# Nanobody variants against a Zunongwangia protein

The target is a membrane or secreted protein from Zunongwangia, possibly a single domain of it. Its site combines strands bearing aromatic, aliphatic and charged side chains with polar loops and a helical segment.

Target sequence: MKILFSFIAFSIFQLVNAQSLAGLEGSWELISENETPVSLTTVRIYQDGFFAEGTKEGDYDFKNAKGGFYKQGESIYTEKFEFNSDDSLKVGTTVNYDFGVKGDTLKIWNDEISQIWLKIGDFQDDLSGVWIITGRERNGEMQRREIGDRKTIKILSGTRFQWIAYNSATGQFFATGGGSYLAKYGRYIENIEFFSKDDFRVGASLTFDYQIMNKEWNHRGKSSAGEPINEIWSPYKPEETITD

Starting nanobody (VHH): QVQLQESGGGLVQAGGSLRLSCAASGRIPRFLFMGWYRQAPGKEREFVATIWGSGDTNYADSVKGRFTISRDNAKNTVYLQMNSLKPEDTAVYYCAAGTDGYDIDLEDLEDNANYWGQGTQVTVSS

This is the structural model for those sequences.
């Protein structure tokens, strides 16, 4: 009976899940897809139930980005997209994969795709997390907003960062950027490696001050044009509906 | 310190074409985007087209397929080629540019434009 088999699998899943969760948190680079070495550079970041990836060709040519929520089970890995620059119809869909982690290598696969990822970092710092912008200073005044469908998310893990601007209800992707970072002693340094709207900013190194106050990231500095930046970033929690 | 100067406006018959230019001068920063807005008499200013530092473009639905934005980096100039003009395209056309806001969407783009031209009149007769 299907129901009896589901209960047995569910029980085994809970026991193994509690003891054998391999940490995906960190940053990973795609090295192979469908048994073929990749020619593009794709970096994916996992943190706190959210993932994001960006793909570029060569040093400057941004290609696409996708991401959303993930759940790691015993042998099944589930993704639910919140953004996909190539295909907005994928937003809100759930995809299951088999997965395995051995050392610094992650393999994920199903009937349609097989991927091998190599870990490039798993270091955790003060800013490691998934953040959503909830405040921005404009005209000298801090303007706060409630979390809604229009989102700007920033994910930091394994010395890599990616920000994404999108609307999760309509599936509209606006922009993304990412690269490497260092966060230490109240200093946050970004090295931009891709930027979907302006490849001239690739290679820039930007320095900001950060402070964690009441579990929020206070982000201060200057834009590339010298204008003041003062932003508040709040923790962003994964969508509970990906519990399957 | 940066000046944006539009040119190429004028009177044209419906179905005709015009090419607007917007030249940047002064101490020119690295623009994240440059674009065009228009304002018809008695109406709010509306988005027309933008070109990003990446070369990506966006257009208002009302002008898609008829208007083309392009850029000549050597001349620090952005262009708007307007084909198949209609009387409802009659407006003052403004050049705009911005340097800030790495996460801008189109709804916020106008508010993030740091630099504006004085405008050029386009009149399309029936």
């Amino acid at each position: 009976m299907k129901i009896l088999f589901s209960f047995i699998a569910f029980s085994i899943f809970q026991l193994v899940n509690a003891q054998s969760l391999a940490g995906l948190e960190g940053s990973w680079e795609l090295i192979s897809e469908n048994e073929t070495p990749v020619s593009l550079t794709t970096v994916r970041i996992y943190q706190d139930g959210f993932f994001a990836e960006g793909t570029k060709e060569g040093d400057y040519d941004f290609k696409n980005a996708k991401g959303g929520f993930y759940k790691q089970g015993e042998s099944i890995y589930t993704e639910k997209f919140e953004f996909n620059s190539d295909d907005s119809l994928k937003v809100g869909t759930t995809v299951n994969y088999d997965f395995g982690v051995k050392g610094d290598t992650l393999k994920i696969w199903n009937d349609e795709i097989s991927q091998i990822w190599l870990k490039i970092g798993d270091f955790q710092d003060d800013l490691s997390g998934v953040w959503i912008i909830t405040g921005r200073e404009r005209n000298g005044e801090m303007q706060r907003r409630e979390i809604g469908d229009r989102k700007t998310i920033k994910i930091l893990s394994g010395t890599r960062f990616q920000w994404i601007a999108y609307n999760s209800a309509t599936g509209q992707f606006f922009a993304t950027g990412g690269g490497s970072y260092l966060a230490k002693y109240g200093r946050y340094i970004e090295n931009i490696e891709f930027f979907s709207k302006d490849d001239f900013r690739v290679g820039a190194s930007l320095t900001f001050d950060y402070q964690i106050m009441n579990k929020e990231w206070n982000h201060r500095g200057k834009s590339s044009a010298g204008e003041p930046i003062n932003e508040i970033w709040s923790p962003y929690k994964p969508e509970e509906t990906i519990t399957d | 310190q940066v000046q944006l100067q539009e040119s190429g406006g004028g009177l044209v018959q419906a179905g005709g074409s015009l090419r607007l230019s917007c030249a940047a001068s002064g101490r020119i920063p690295r623009f994240l985007f440059m674009g065009w807005y228009r304002q018809a008499p008695g109406k709010e200013r509306e988005f027309v087209a933008t070109i990003w530092g990446s070369g990506d473009t966006n257009y208002a639905d009302s002008v898609k397929g008829r208007f083309t934005i392009s850029r000549d980096n050597a001349k620090n100039t952005v262009y708007l080629q307007m084909n198949s003009l209609k009387p409802e395209d009659t407006a003052v056309y403004y050049c705009a540019a911005g340097t800030d806001g790495y996460d801008i969407d189109l709804e916020d783009l106008e508010d993030n434009a740091n630099y504006w031209g004085q405008g050029t009149q386009v009149t399309v007769s029936s």

All structures and binding effects described here are computed predictions, not measurements. Numbering is sequential along each chain rather than by an antibody scheme. Each step mutates the working design, the best nanobody so far.

## CDR1 and CDR2 at the loop around target K197

Step 1 combines R30E and S54G. R30 forms a salt bridge with target D198 and lies against F200, while S54 hydrogen-bonds to the backbone of target K197. Predicted binding is much weaker, and no reliable pose emerges. Glutamate probably repels D198, although glycine may also loosen CDR2.

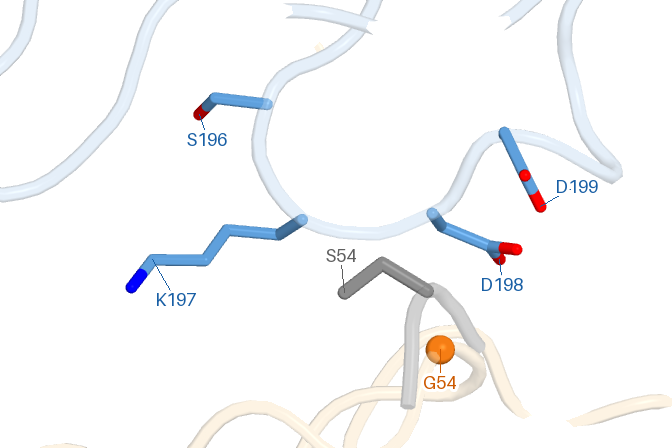
S54G beside target S196, K197 and D198, with the old side chain gray, the new residue orange and the target blue. In every panel, a dashed line is a polar contact in that particular model; the description keeps to bonds found in a majority of the models.

## CDR3 and the strand surface

Step 2 makes Y102F and I104V. Y102 rests on target W163 and F195, and I104 grazes target R150 and F174. Predicted affinity falls. The variant's placement is uncertain, so contacts cannot show whether the missing hydroxyl or the shorter side chain matters.

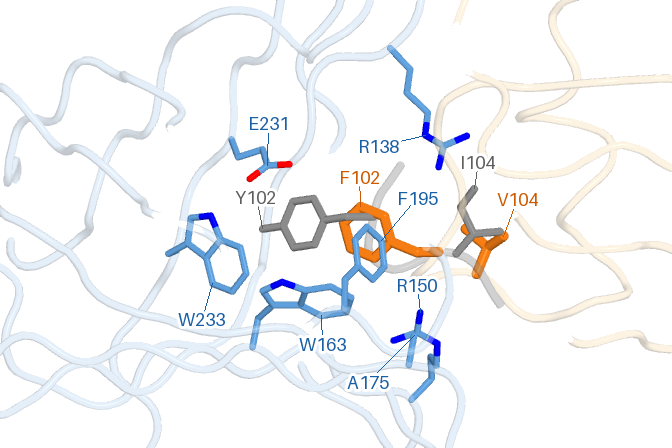
Y102F and I104V, overlaid on the earlier pose, near target R150, W163 and F195.

Step 3 introduces G101Y and D103Y. G101 has no stable contact, whereas D103 pairs with target R136, hydrogen-bonds through its backbone to R150 and touches T152 and W163. Predicted binding is improved, and both mutations enter the working design. In a shifted pose, Y101 lies against target I192, F195, R201, A204, L206 and S224, with a backbone hydrogen bond to S224. Y103 hydrogen-bonds to target R136, while binder D56 gains a salt bridge to K197 and binder D100 gains hydrogen bonds to S224. Covering a largely hydrophobic patch plausibly helps, though neither mutation is tested alone.

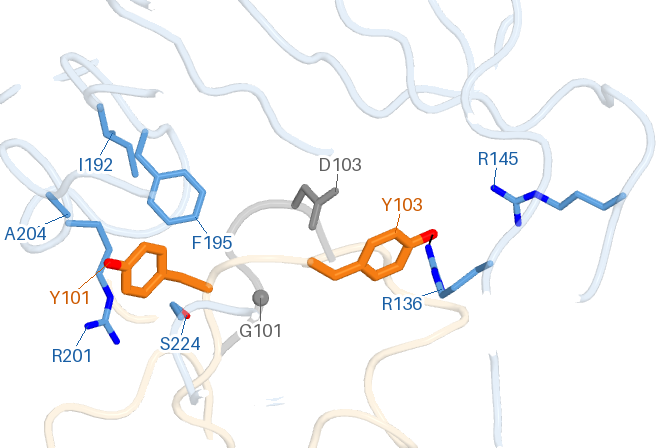
G101Y and D103Y near target R136, I192, F195 and S224, with the old binder overlaid on the new pose.

## The hydrophobic patch and its flanking loops

Step 4 makes G53A, D100E and E107L. G53 brushes target K197 and D198, D100 hydrogen-bonds to target S223 and S224 and touches A225, and E107 lies against target R150. Predicted affinity falls sharply. A53 still grazes D198 and L107 still meets R150, but E100 only touches S223, without hydrogen bonds. The longer acid may fit this serine loop poorly.

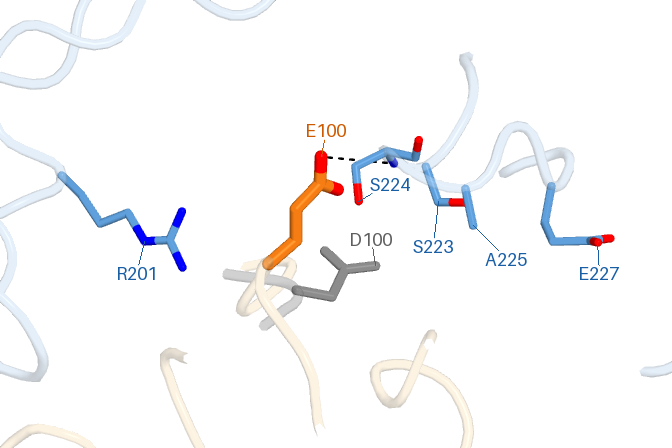
D100E beside target S223, S224 and A225.

In step 5, D100Q and Y101F alter the residues on the target's serine loop and hydrophobic patch, respectively. Predicted binding is reduced. Q100 bonds only to target S223, F101 contacts target W163 and F195, and binder Y102 loses a hydrogen bond to target E231. Losing either the charge or the hydroxyl may reseat CDR3.

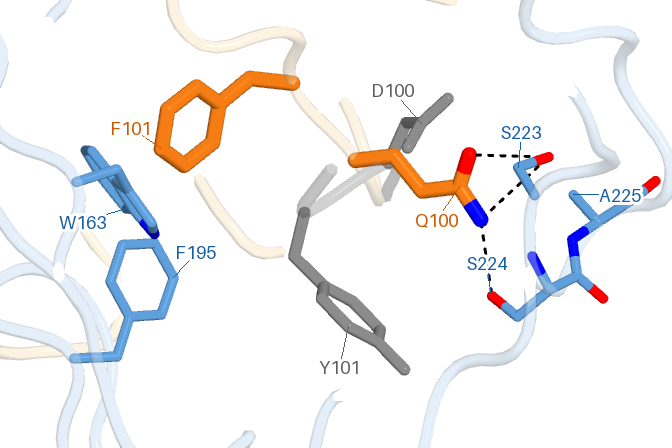
D100Q and Y101F near target W163, F195 and S223, with the old binder overlaid on the new pose.

Step 6 pairs S54Y, at the backbone of target K197, with Y101Q, on the hydrophobic patch. The result is weaker predicted binding. Y54 keeps a backbone bond to K197 and adds hydrogen bonds to target Y60 and D199, but Q101 touches only target R201. The lost aromatic packing probably outweighs the new CDR2 contacts.

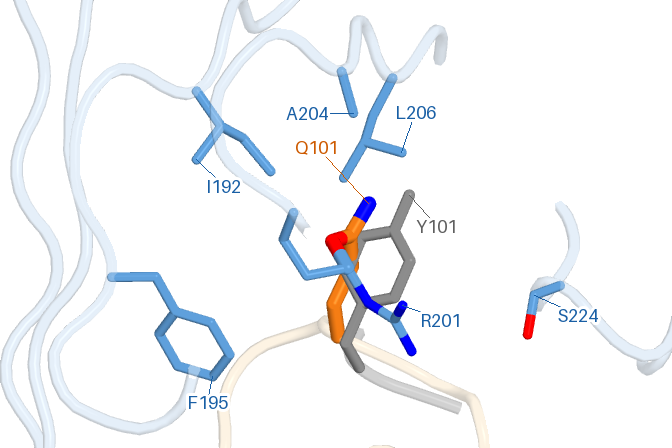
Y101Q among target I192, F195, R201 and L206.

Step 7 makes R30M, W52D and D100K. R30 engages target D198, F200 and R201, W52 leans on target K197, and D100 holds the serine loop. Predicted binding is greatly reduced, with no dependable pose. Removing a salt bridge and an aromatic contact while reversing a charge probably disturbs several regions at once.

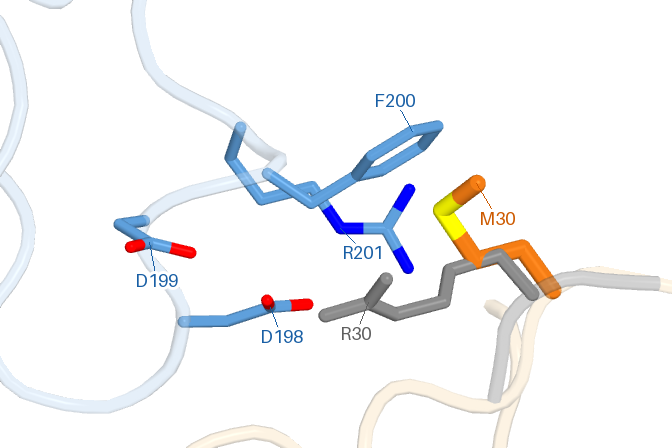
R30M, overlaid on the earlier pose, near target D198, F200 and R201.

Step 8 brings together D100P, Y102H and Y103S. D100 bonds to the serine loop and Y103 to target R136. Y102 sits against target F208, S223 and I229 and hydrogen-bonds to H219 and E231. Predicted affinity falls steeply, and the complex cannot be modelled confidently. Proline may distort CDR3, and serine offers much less surface than tyrosine, but the effects are not separable.

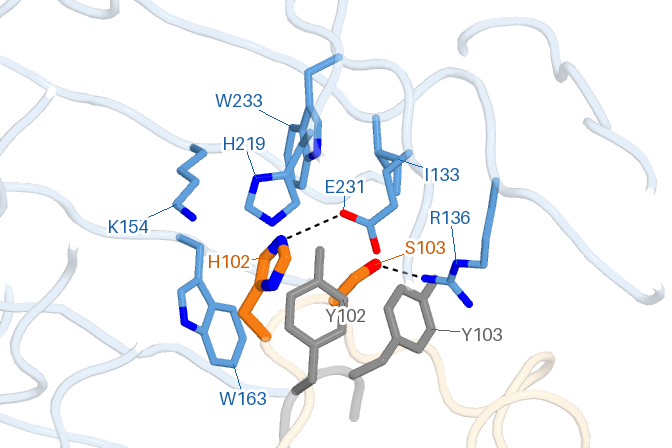
Y102H and Y103S near target R136, H219, E231 and W233.

Step 9 tests G53N, where glycine skims target K197 and D198, with Y101W on the hydrophobic patch. Predicted binding is weaker. N53 gains a hydrogen bond to D198, while W101 retains only target F195. The larger ring probably cannot settle where tyrosine does.

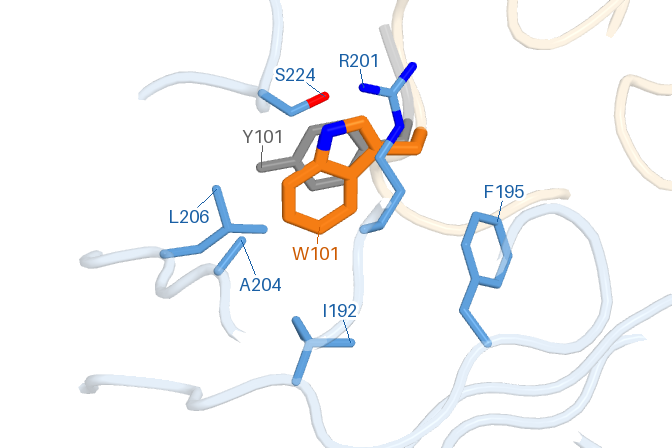
Y101W among target I192, F195, A204 and L206.

## The strands around target E231 and neighboring contacts

Step 10 combines L32R and Y102F. L32 contacts target F195 and D198, and Y102 bonds to target H219 and E231. Predicted binding is far weaker, and the pose is unresolved. Arginine may be hard to accommodate beside F195, and phenylalanine lacks a hydrogen-bonding side chain.

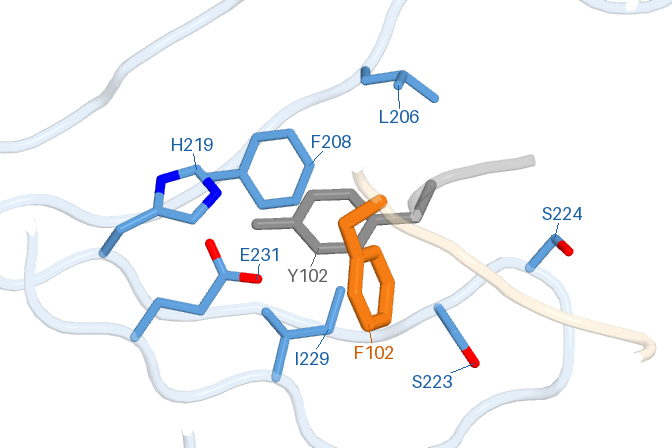
Y102F near target F208, H219, I229 and E231.

Step 11 makes W52F, N58D and Y102H. W52 rests on target K197, N58 lightly touches it, and Y102 lies by target F208, I229 and E231. Predicted affinity falls. F52 keeps its contact, D58 has no stable partner, and H102 touches only I229. Binder Y101 also loses its bond to target S224, and binder D108 its salt bridge to target R138, suggesting a cost spread across CDR3.

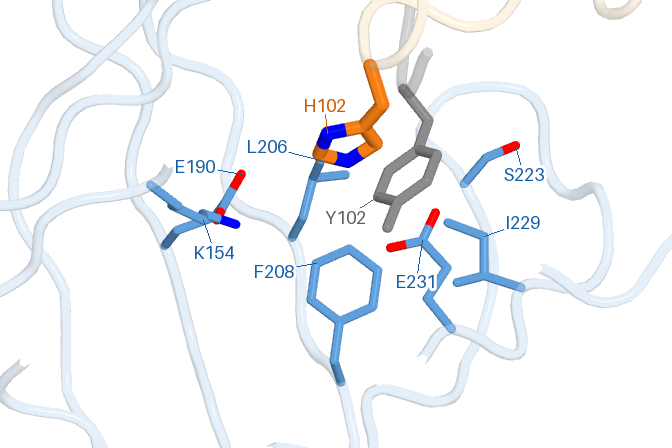
Y102H beside target F208, S223, I229 and E231.

## Charged margins and the aromatic center

In step 12, the mutations are D56E and D108K. D56 pairs with target K197, and D108 with target R136 and R138. Predicted binding is strongly reduced. E56 preserves its salt bridge, but K108 loses its partners and approaches target R145, while binder D100 trades its serine-loop bonds for a salt bridge to R136. Positive charge amid these arginines is the likely problem.

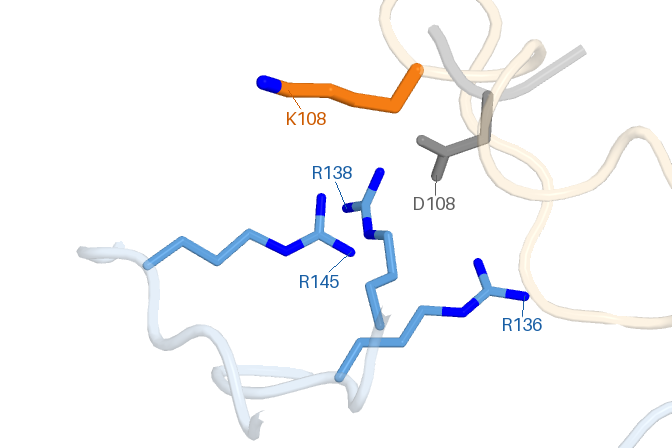
D108K among target R136, R138 and R145.

Step 13 introduces S54E, D56E and I104H. S54 and D56 both engage target K197, and I104 lies on target W163 and F195. Predicted affinity falls markedly, leaving no trustworthy pose. Histidine may suit the aromatic surface less well than isoleucine, and E54 may repel target D198.

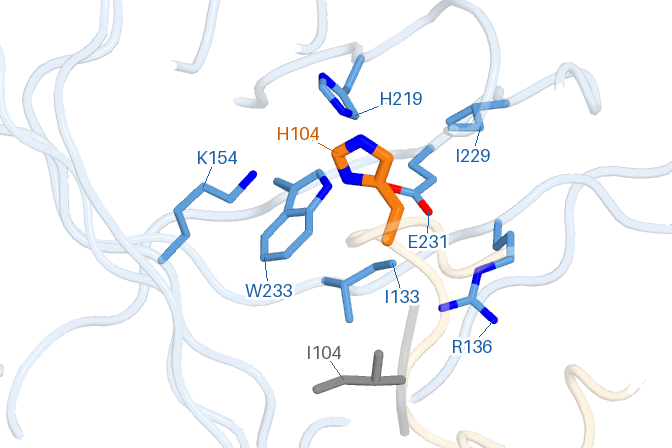
I104H, overlaid on the earlier pose, with target I133, R136, E231 and W233.

Step 14 makes R30K, F31Y and Y102N. R30 pairs with target D198, F31 grazes target D198 and R201, and Y102 bonds to target H219 and E231. Predicted binding is much weaker. The pose shifts, leaving K30 touching only target F200, Y31 without steady contact and N102 bonded to target R136. Losing both the CDR1 salt bridge and the ring at 102 may let the nanobody slide.

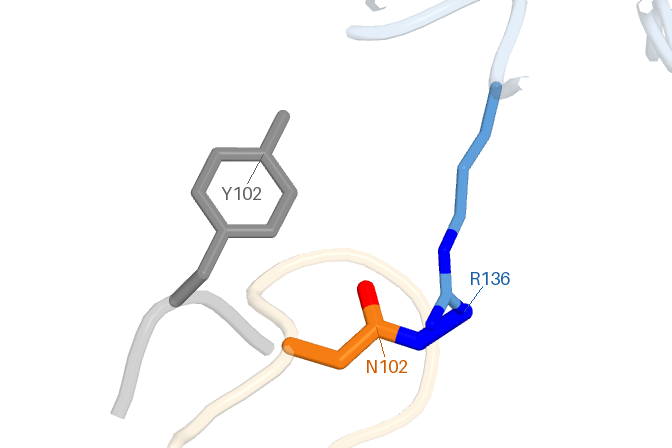
Y102N beside target R136, with the old binder overlaid on the new pose.

Step 15 combines Y101K, I104L and D111G. Y101 covers the hydrophobic patch, I104 contacts target W163 and F195, and D111 pairs with target R138. Predicted binding is greatly reduced. L104 keeps the same partners, but neither K101 nor G111 makes a lasting contact, so those mutations probably account for the decline.

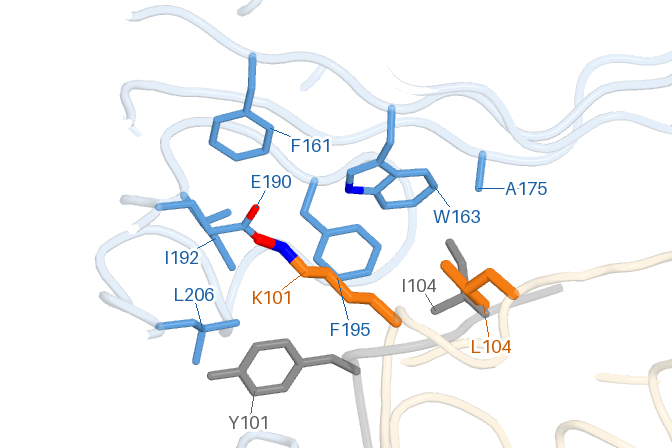
Y101K and I104L near target W163, I192, F195 and L206.

Step 16 makes Y102H, N112R and A113T. Y102 contacts target F208, H219, S223, I229 and E231, while N112 and A113 have no stable target partners. Predicted affinity rises, and all three mutations join the working design. H102 retains F208, I229 and the hydrogen bond to E231. T113 makes no steady contact, and R112 sits near the like-charged target R136. These contacts do not explain the gain, and Y102H also occurs in the poorer variants of steps 8 and 11.

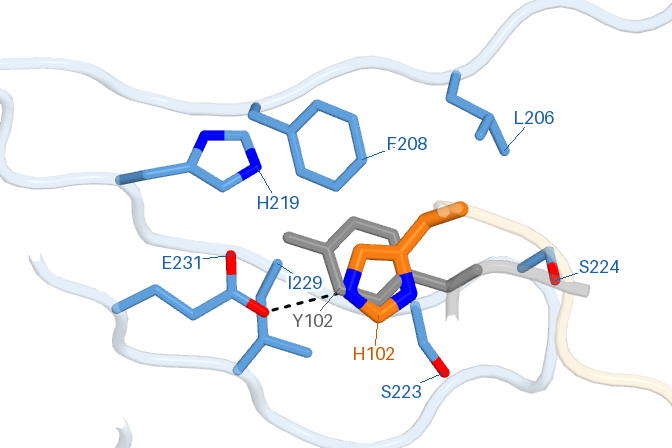
Y102H among target F208, H219, I229 and E231.

Step 17 tests F31R, G53S and D111R. F31 brushes target D198 and R201, G53 shares a backbone hydrogen bond with target K197, and D111 pairs with target R138. Predicted binding is far weaker, with no reliable placement. The new arginines may be repelled by R201 and R138.

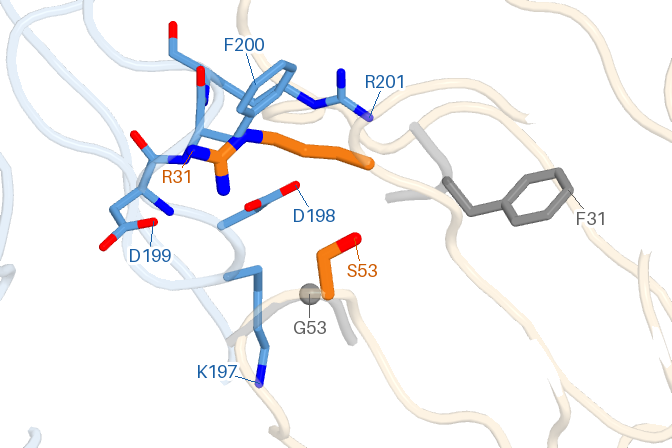
F31R and G53S, overlaid on the earlier pose, near target K197, D198 and R201.

## The whole interface

The best design comes from step 16 and carries G101Y, Y102H, D103Y, N112R and A113T. Its predicted binding is much stronger than that of the starting nanobody, and its interface is modelled with moderate confidence.

Final sequence: QVQLQESGGGLVQAGGSLRLSCAASGRIPRFLFMGWYRQAPGKEREFVATIWGSGDTNYADSVKGRFTISRDNAKNTVYLQMNSLKPEDTAVYYCAAGTDYHYIDLEDLEDRTNYWGQGTQVTVSS

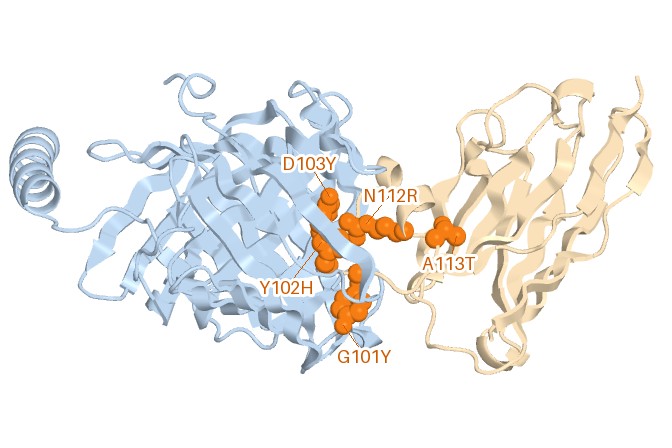
The final complex, with the target pale blue, the binder pale orange and side chains that differ from the start as orange spheres.

Because mutations always come in groups, preferences at single positions are inferences. The predictions favor a CDR3 that covers the target's nonpolar surface. Tyrosine at 101 suits the patch around target I192, F195 and L206, and a hydrogen-bonding ring at 102, histidine or tyrosine, reaches target E231. Binder Y103 finally lies on target I133, W163 and W233, and an aliphatic residue at 104 meets W163 and F195.

Around this center, the predictions favor matched polar groups. Binder R30 pairs with target D198, and binder D100 bonds to the serine loop. The binder's acidic residues at 105, 107, 108 and 111 meet target R150, R145, R136 and R138, respectively. Binder W52, G53, S54 and D56 hold target K197 through packing, backbone bonds and a salt bridge, with nonpolar L32 nearby on target F195.

Predicted binding is weaker in variants that replace Y101 or D100, put phenylalanine or asparagine at 102, make 32 or 104 polar, or reverse the charge at 30, 108 or 111.